The target is a carrier domain-containing protein from Actinomycetes, or possibly one domain of it: MSATTPAPVASSAPWDPRFEQVLRGALRLLSPGDVLAPDTCLSAAGMDSMSTIDTLMQLEDIYEVTFPDDRLTGETFATPGALWAVLGELRAAG

The starting binder is a nanobody of 114 residues: QVQLVESGGGLVQAGGSLRLSCAASGSDISDADAGWYRQAPGKQRELVAAIESDDDIHYADSVKGRFTLSRDNAKNTVYLQMNSLKPEDTAVYYCNVVGERFYWGQGTQVTVSS

Backbone model:
Amino acid sequence: MSATTPAPVASSAPWDPRFEQVLRGALRLLSPGDVLAPDTCLSAAGMDSMSTIDTLMQLEDIYEVTFPDDRLTGETFATPGALWAVLGELRAAG
Amino acid sequence: QVQLVESGGGLVQAGGSLRLSCAASGSDISDADAGWYRQAPGKQRELVAAIESDDDIHYADSVKGRFTLSRDNAKNTVYLQMNSLKPEDTAVYYCNVVGERFYWGQGTQVTVSS
Repeated sequence: MSATTPAPVASSAPWDPRFEQVLRGALRLLSPGDVLAPDTCLSAAGMDSMSTIDTLMQLEDIYEVTFPDDRLTGETFATPGALWAVLGELRAAG
Repeated sequence: QVQLVESGGGLVQAGGSLRLSCAASGSDISDADAGWYRQAPGKQRELVAAIESDDDIHYADSVKGRFTLSRDNAKNTVYLQMNSLKPEDTAVYYCNVVGERFYWGQGTQVTVSS
């Protein structure tokens, strides 16, 4: 049960700042003052197929993981919460 | 189960040209998003060129005017025409296709000698 109070508590995000910086770089329709919540629809915030792949490559580099083929899906990249959860699974698996 | 096979790489002198092909099998990808990425030794993989389903084509600044992305739906193939090649273009080039899932090819080496 990650943070569920997005509006007033940007600093309490369930993920570290590197993850948020990568996502904000891909979300061209998200204003700097907007809160990035675990349930934010990434496609509605401007993520397209190119920025999804760029995000994937940056996360793999930063966190030293490789997303397996069966996790390269629209569901994984639907929201920050879904993406962070998968990333956490990959980091725990080693 | 889509398979992507890149071809057309090789060794070429600076100023030369190569045409990369990415042939898809196992599914019709004629209206999928597709693109080319490259990775040079010691560097991160980077976008080279991509075509989206709405026909928008995006090129990296470093290749604009020299590289041309195209798609041949009858052959289920995506092409990258690379002209005026530079040593800085040396890398493994990977094809990417986005449908219900993200697919990558195995890569093809491009080496540009000075």

The site is mostly helical. Target residues Met50, Ile53, Leu56, Met57 and Phe77 offer hydrophobic surface alongside Ser49, Thr52 and Gly74, while Asp61, Asp69 and Asp70 add negative charge and a loop contributes Leu72 and Thr73. Numbering runs sequentially along each chain, without an antibody scheme.

All structures and effects on binding here are computed predictions, not measured results. Each candidate is built on the running best and compared with it. At first that is the starting design, which has no reliably predicted position on the target.

Does changing Glu100 to Ser, in the binder's CDR3 loop, make it a weaker binder? Not weaker, just about equivalent in the prediction. The substitution removes a negative charge and shortens the side chain, but the binder's placement remains uncertain. The starting design stays the running best.

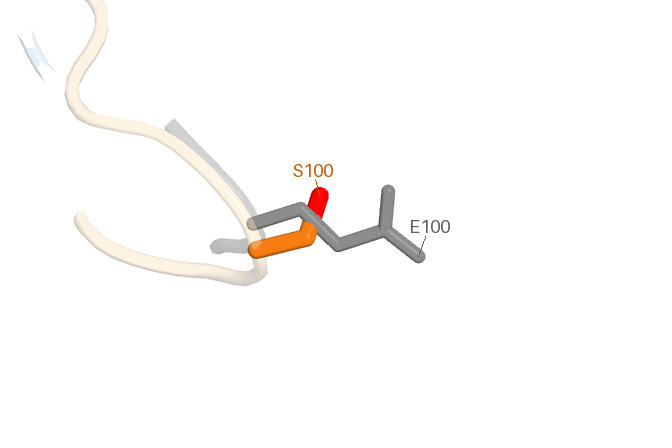
Glu100 to Ser is shown with the old side chain gray and the new one orange; target residues are blue in close-ups, though none is near enough to appear here. The close-ups each come from a single predicted structure, whose polar contacts are dashed; the text goes by what most predictions agree on, which may be fewer bonds.

Does the candidate with Asn96 to Arg, in CDR3, lose or gain affinity? It loses predicted affinity and is set aside. A compact, neutral amide becomes long and positively charged, but neither version docks clearly enough for contacts to explain the loss.

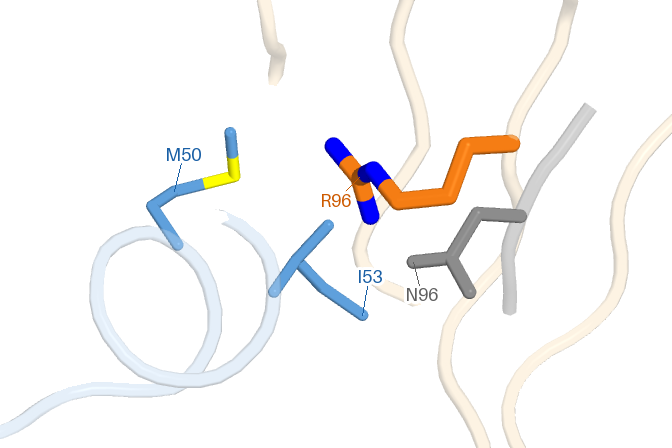
Binder Asn96 to Arg is shown with target Met50 and Ile53.

Asp28 to Ser, Glu52 to Thr and Glu100 to Trp: good idea or bad idea for binding? A bad idea, as predicted binding drops. Each of the binder's three CDR loops gives up an acidic residue, yet no dependable interface emerges, and the individual effects cannot be separated.

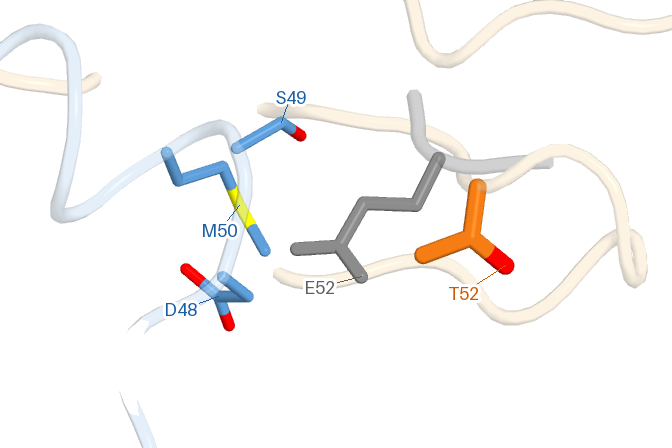
Binder Glu52 to Thr is shown with target Asp48, Ser49 and Met50.

Does Asp33 to Arg hurt or help binding? It hurts, according to the prediction. This reverses a charge in the binder's CDR1 and adds considerable length. With the placement unresolved before and after, either could be responsible.

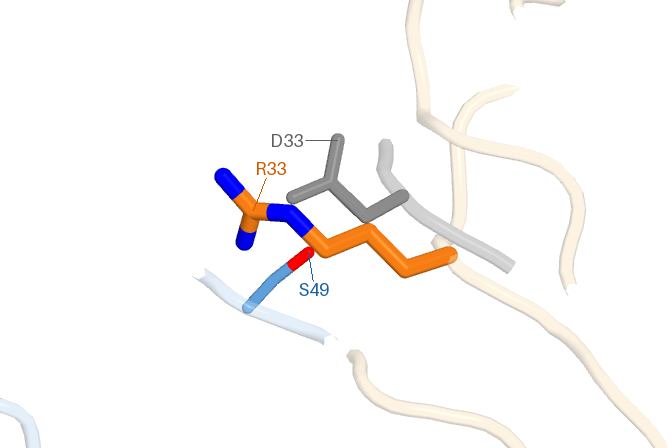
Binder Asp33 to Arg is shown with target Ser49.

Is the combination of Ala50 to Val, His58 to Ile and Phe102 to His a gain or a loss? Seemingly a loss in modelled binding. The binder's CDR2 becomes more hydrophobic and its CDR3 takes a more polar ring, but there are no trustworthy contacts to interpret.

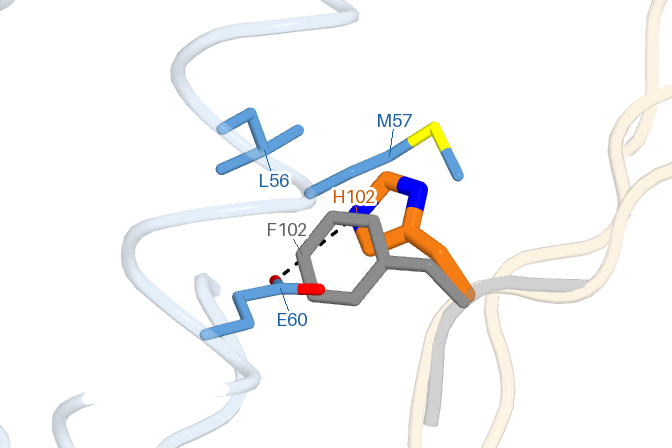
Binder Phe102 to His is shown with target Leu56, Met57 and Glu60, the old binder laid onto the new pose.

Do Glu52 to Asp, Val98 to Ile and Glu100 to Lys together weaken the binder? No, predicted binding is about the same. Two conservative substitutions accompany a charge reversal in CDR3, and the binder still finds no definite position. The candidate is not carried forward.

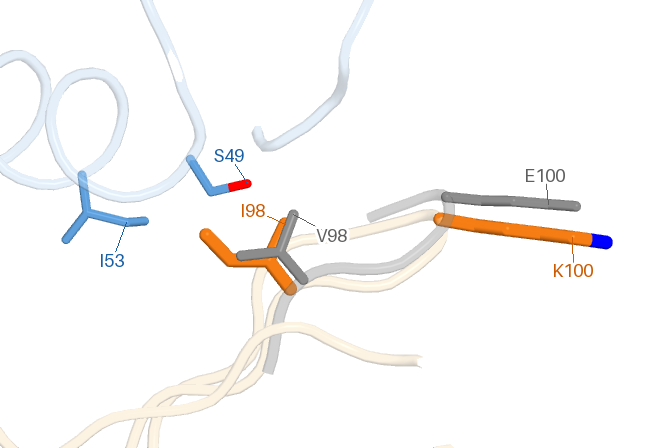
Binder Val98 to Ile and Glu100 to Lys are shown with target Ser49 and Ile53.

With Glu52 to Asp, Glu100 to Leu and Phe102 to Glu, does the binder lose or gain affinity? It is predicted to lose affinity. In effect, an acidic and a hydrophobic position trade places in CDR3 while an acid in CDR2 shortens. The docking is too uncertain to show which matters.

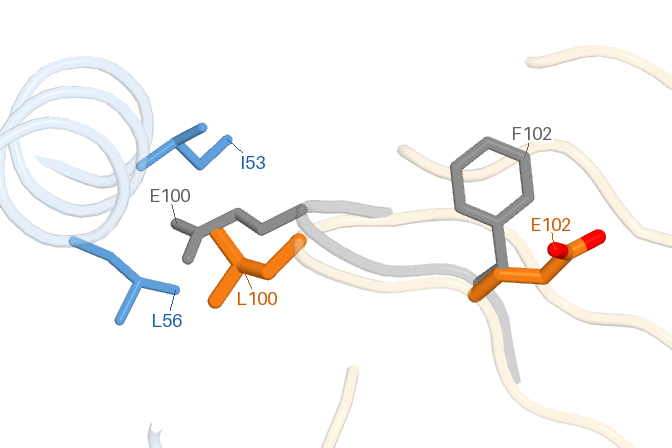
Binder Phe102 to Glu and Glu100 to Leu are shown with target Ile53 and Leu56, the old binder laid onto the new pose.

Is Phe102 to Trp a good idea or a bad one? A bad one, since computed binding falls. A larger aromatic ring in CDR3 leaves the interface unresolved, which suggests that extra hydrophobic bulk is not enough here. The starting design remains the running best.

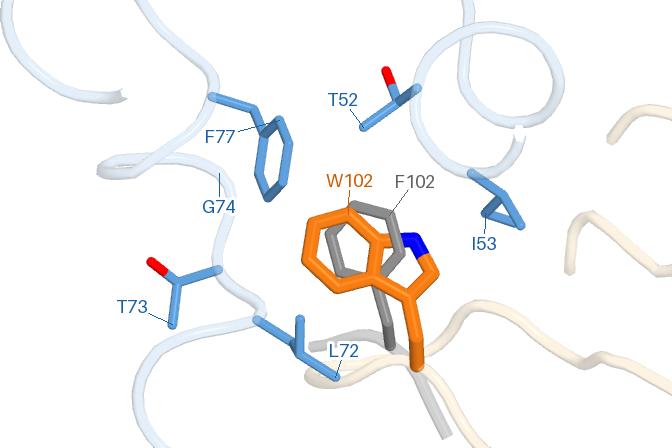
Binder Phe102 to Trp is shown with target Thr52, Ile53, Leu72, Thr73, Gly74 and Phe77.

Does Phe102 to Met hurt or help? It helps predicted binding greatly, and this candidate becomes the running best. The binder now has a well-defined position, with its Met102 nestled against target Ile53, Leu56 and Leu72. The backbone of Met102 also forms a hydrogen bond with that of target Leu72. A plausible reading is that this hydrophobic patch is selective about shape, and that slender methionine fits where the rings do not, letting the two backbones meet.

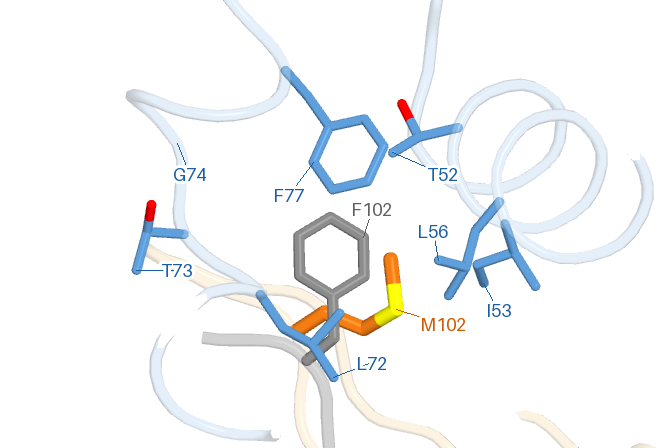
Binder Phe102 to Met is shown with target Thr52, Ile53, Leu56, Leu72, Thr73, Gly74 and Phe77.

Would you call Asn96 to Leu a gain or a loss? Seemingly a loss, as modelled, so Asn96 stays. Both side chains rest against target Ile53, which might seem to suit leucine, but contacts shift elsewhere. Binder Leu47, Arg101 and Met102 pick up target Met50, Thr73 and Phe77, respectively. Meanwhile binder His58 leaves target Met50, and binder Val98 leaves target Ser49 and Ile53. The rearrangement apparently costs more than it returns.

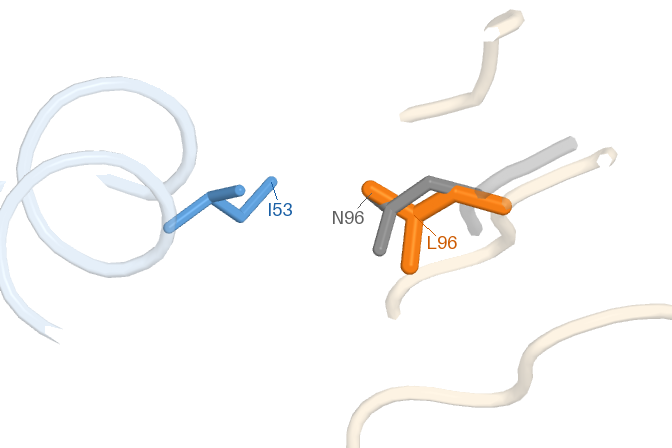
Binder Asn96 to Leu is shown with target Ile53.

Do His58 to Arg, Val98 to Asn and Arg101 to Tyr make a weaker binder? Yes, a far weaker one in the prediction. In the running best, His58 touches target Met50 and Val98 touches target Ser49 and Ile53. Binder Arg101 lies against target Leu72, forms a salt bridge with target Asp69 and hydrogen-bonds to that aspartate's backbone. Replacing all three leaves no clear binding position, and no single substitution can take the blame.

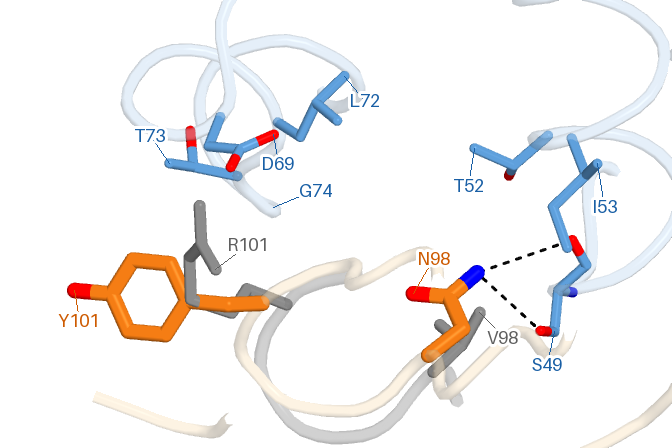
Binder Arg101 to Tyr and Val98 to Asn are shown with target Ser49, Thr52, Ile53, Asp69, Leu72, Thr73 and Gly74.

Does the candidate with Glu52 to Thr, Asp55 to Gly and Met102 to Ile lose or gain affinity? It gains predicted affinity, and all three substitutions enter the running best. In CDR2, binder Glu52 sits near target Asp48, so neutral threonine may relieve repulsion, though it makes no lasting contact itself. Binder position 55 has no consistent contact in either form.

In CDR3, Ile102 keeps the packing against target Ile53 and Leu72 and the backbone hydrogen bond, while exchanging target Leu56 for Phe77. Binder Arg101 also settles against target Asp69. Charge relief, altered packing or both could explain the gain.

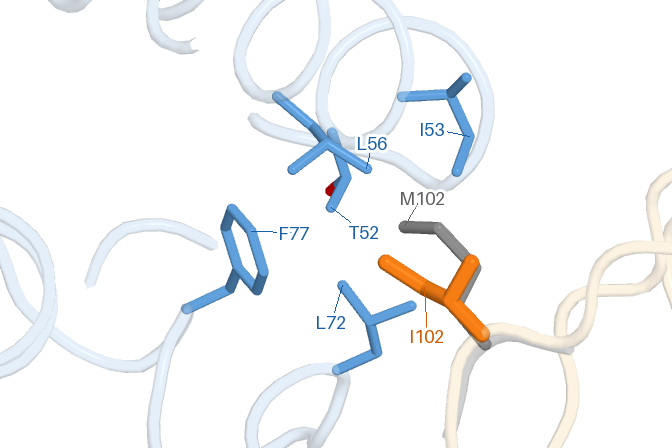
Binder Met102 to Ile is shown with target Thr52, Ile53, Leu56, Leu72 and Phe77.

Ala50 to Phe, Asn96 to Lys and Val98 to Leu: good idea or bad idea? A bad idea, with a steep drop in expected binding. Beforehand, binder Ala50 meets target Met50, binder Asn96 meets target Ile53, and binder Val98 meets target Ser49 and Ile53. All three side chains grow, and the binder no longer docks reliably. Crowding against the target helix is a reasonable guess, although the new charge may also contribute.

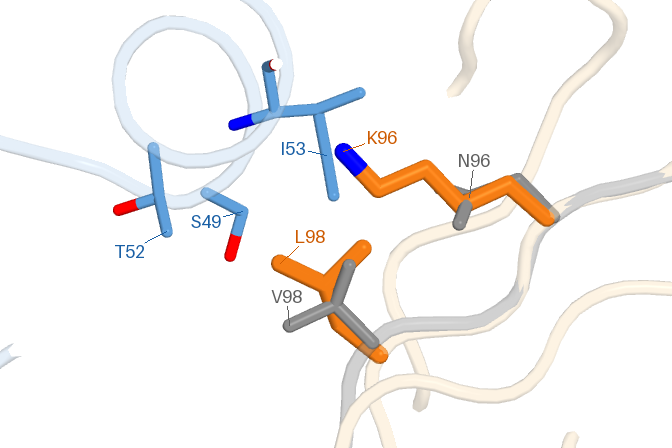
Binder Val98 to Leu and Asn96 to Lys are shown with target Ser49, Thr52 and Ile53, the candidate laid onto the earlier design's pose.

Does Ile102 to Leu hurt or help? It hurts predicted binding badly, so Ile102 stays. Leucine retains the contacts with target Ile53 and Leu72, including the backbone hydrogen bond, but loses target Phe77. Binder Asn96 and Val98 also part from target Ile53, and binder Arg101 loses its salt bridge to target Asp69 while gaining contact with Thr73. The two isomers differ in where they branch, so shape at this position probably influences how the whole loop sits.

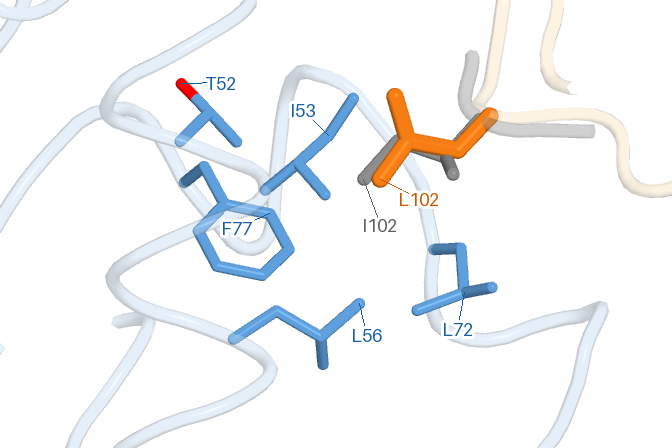
Binder Ile102 to Leu is shown with target Thr52, Ile53, Leu56, Leu72 and Phe77.

Is Ala32 to Tyr, paired with Glu100 to Asp, a gain or a loss? Seemingly a gain in computed binding, and the pair joins the running best. Binder position 32, in CDR1, makes no stable target contact before or after, and either acid at position 100 only grazes target Gly74. The contacts do not explain this improvement or tell which substitution provides it.

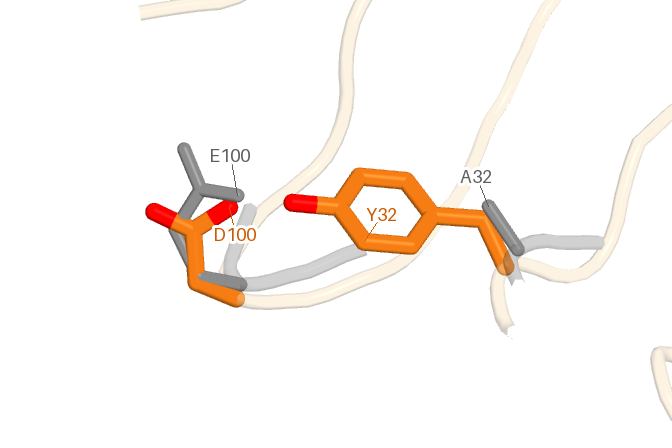
Binder Glu100 to Asp and Ala32 to Tyr are shown, with no target residue close enough to draw.

Is the binder weaker with Asn96 to Met, Asp100 to Gln and Arg101 to Ala? Yes, it is predicted to be much weaker. Binder position 96 still meets target Ile53, and position 100 still skims target Gly74. Alanine at 101, however, gives up the salt bridge and hydrogen bond to target Asp69, and only brushes target Leu72, Thr73 and Gly74. Binder Trp104 also loses target Ile53. The missing arginine is a likely contributor, though this candidate does not isolate it.

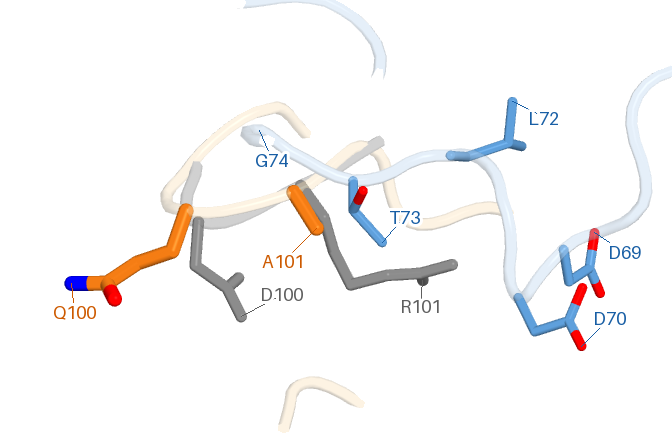
Binder Arg101 to Ala and Asp100 to Gln are shown with target Asp69, Asp70, Leu72, Thr73 and Gly74.

Is affinity lost or gained with Asp33 to His, Asn96 to Val and Arg101 to Lys? A great deal of predicted affinity is lost, and the placement becomes uncertain. In the running best, Asp33 hydrogen-bonds to target Ser49, Asn96 touches target Ile53 and Arg101 engages target Asp69. Lysine keeps the positive charge without arginine's broad hydrogen-bonding group, but its effect cannot be separated from the other two.

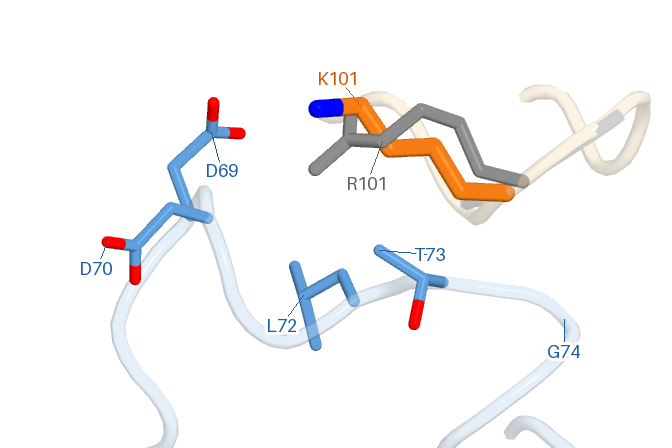
Binder Arg101 to Lys is shown with target Asp69, Asp70, Leu72, Thr73 and Gly74, the candidate laid onto the earlier design's pose.

Is Arg101 to Glu, on its own, a good idea or a bad one? A bad one, as modelled binding drops. Glutamate stays against target Thr73 but loses target Leu72 and every interaction with target Asp69. A new backbone hydrogen bond between binder Asp100 and target Gly74 does not make up the difference. This isolates the value of Arg101, whose charge and reach presumably suit the acidic part of the site.

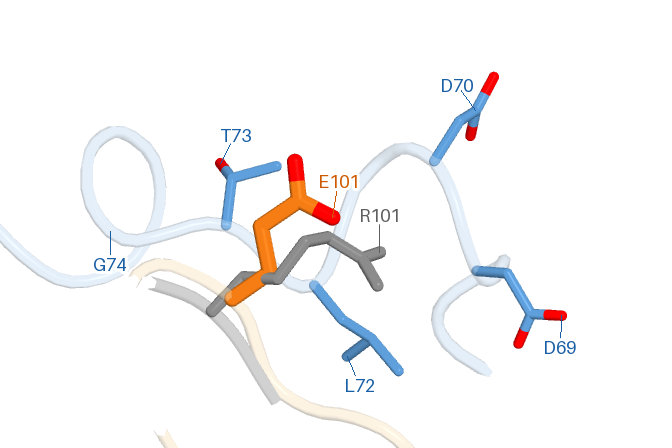
Binder Arg101 to Glu is shown with target Asp69, Asp70, Leu72, Thr73 and Gly74.

Do Asp33 to His, Asp100 to His and Arg101 to Ser hurt or help? They hurt predicted binding severely, leaving no dependable docking. Binder Asp100 has only a glancing contact with target Gly74 to lose, whereas binder Asp33 and Arg101 hold target Ser49 and Asp69, respectively. Replacing both polar anchors at once is a plausible cause.

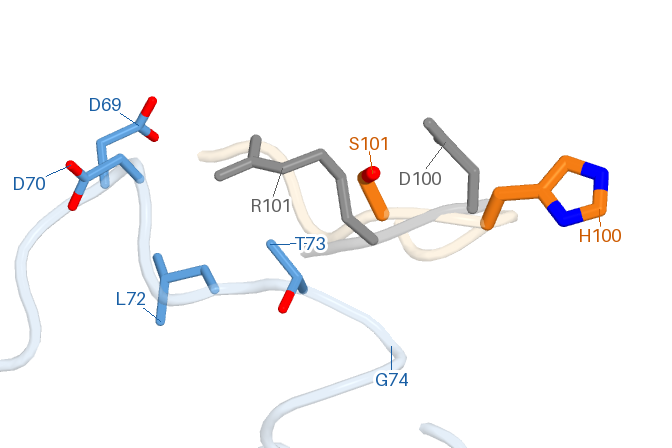
Binder Arg101 to Ser and Asp100 to His are shown with target Asp69, Asp70, Leu72, Thr73 and Gly74, the candidate laid onto the earlier design's pose.

The overall best design carries Ala32 to Tyr, Glu52 to Thr, Asp55 to Gly, Glu100 to Asp and Phe102 to Ile. It has a confidently modelled interface and is predicted to bind far better than the starting design.

Its sequence is: QVQLVESGGGLVQAGGSLRLSCAASGSDISDYDAGWYRQAPGKQRELVAAITSDGDIHYADSVKGRFTLSRDNAKNTVYLQMNSLKPEDTAVYYCNVVGDRIYWGQGTQVTVSS

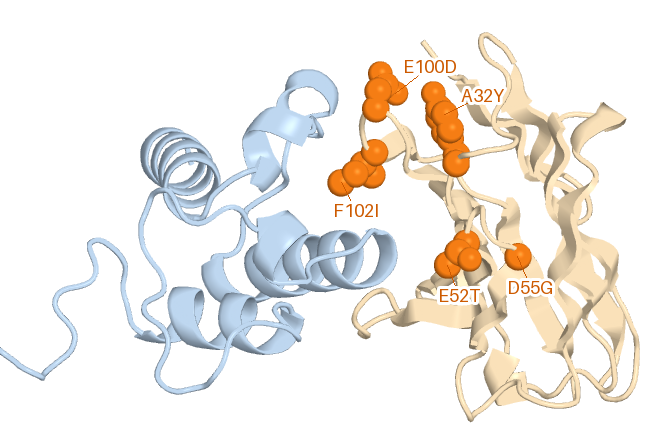
The whole final complex is shown with the target pale blue, the binder pale orange and the side chains that differ from the start as orange spheres.

Against this target, the predictions favor an interface built around CDR3. Binder position 102 needs a hydrophobic side chain of the proper shape, isoleucine or methionine, lying against target Ile53 and Leu72 while its backbone bonds to Leu72. Aromatic rings and even leucine fare poorly there. At binder position 101 they favor arginine, paired with target Asp69, and disfavor a charge reversal.

Along the target helix, the predictions favor keeping compact binder residues: Asn96 and Val98 against target Ile53, Ala50 against target Met50, and Asp33 hydrogen-bonded to target Ser49. Binder His58 also covers target Met50. The framework completes the interface, with Tyr37 on target Ile53 and Met57, Gln44 on target Asp61, Arg45 on target Met57 and Trp104 on target Ile53, although no candidate tests these four.

A neutral residue at binder position 52, near target Asp48, may help, but like Gly55, Tyr32 and Asp100 it is favored only as part of a combination. Above all, the predictions argue against adding bulk where the binder meets the helix, giving up Arg101, or treating similar hydrophobic side chains as interchangeable at position 102.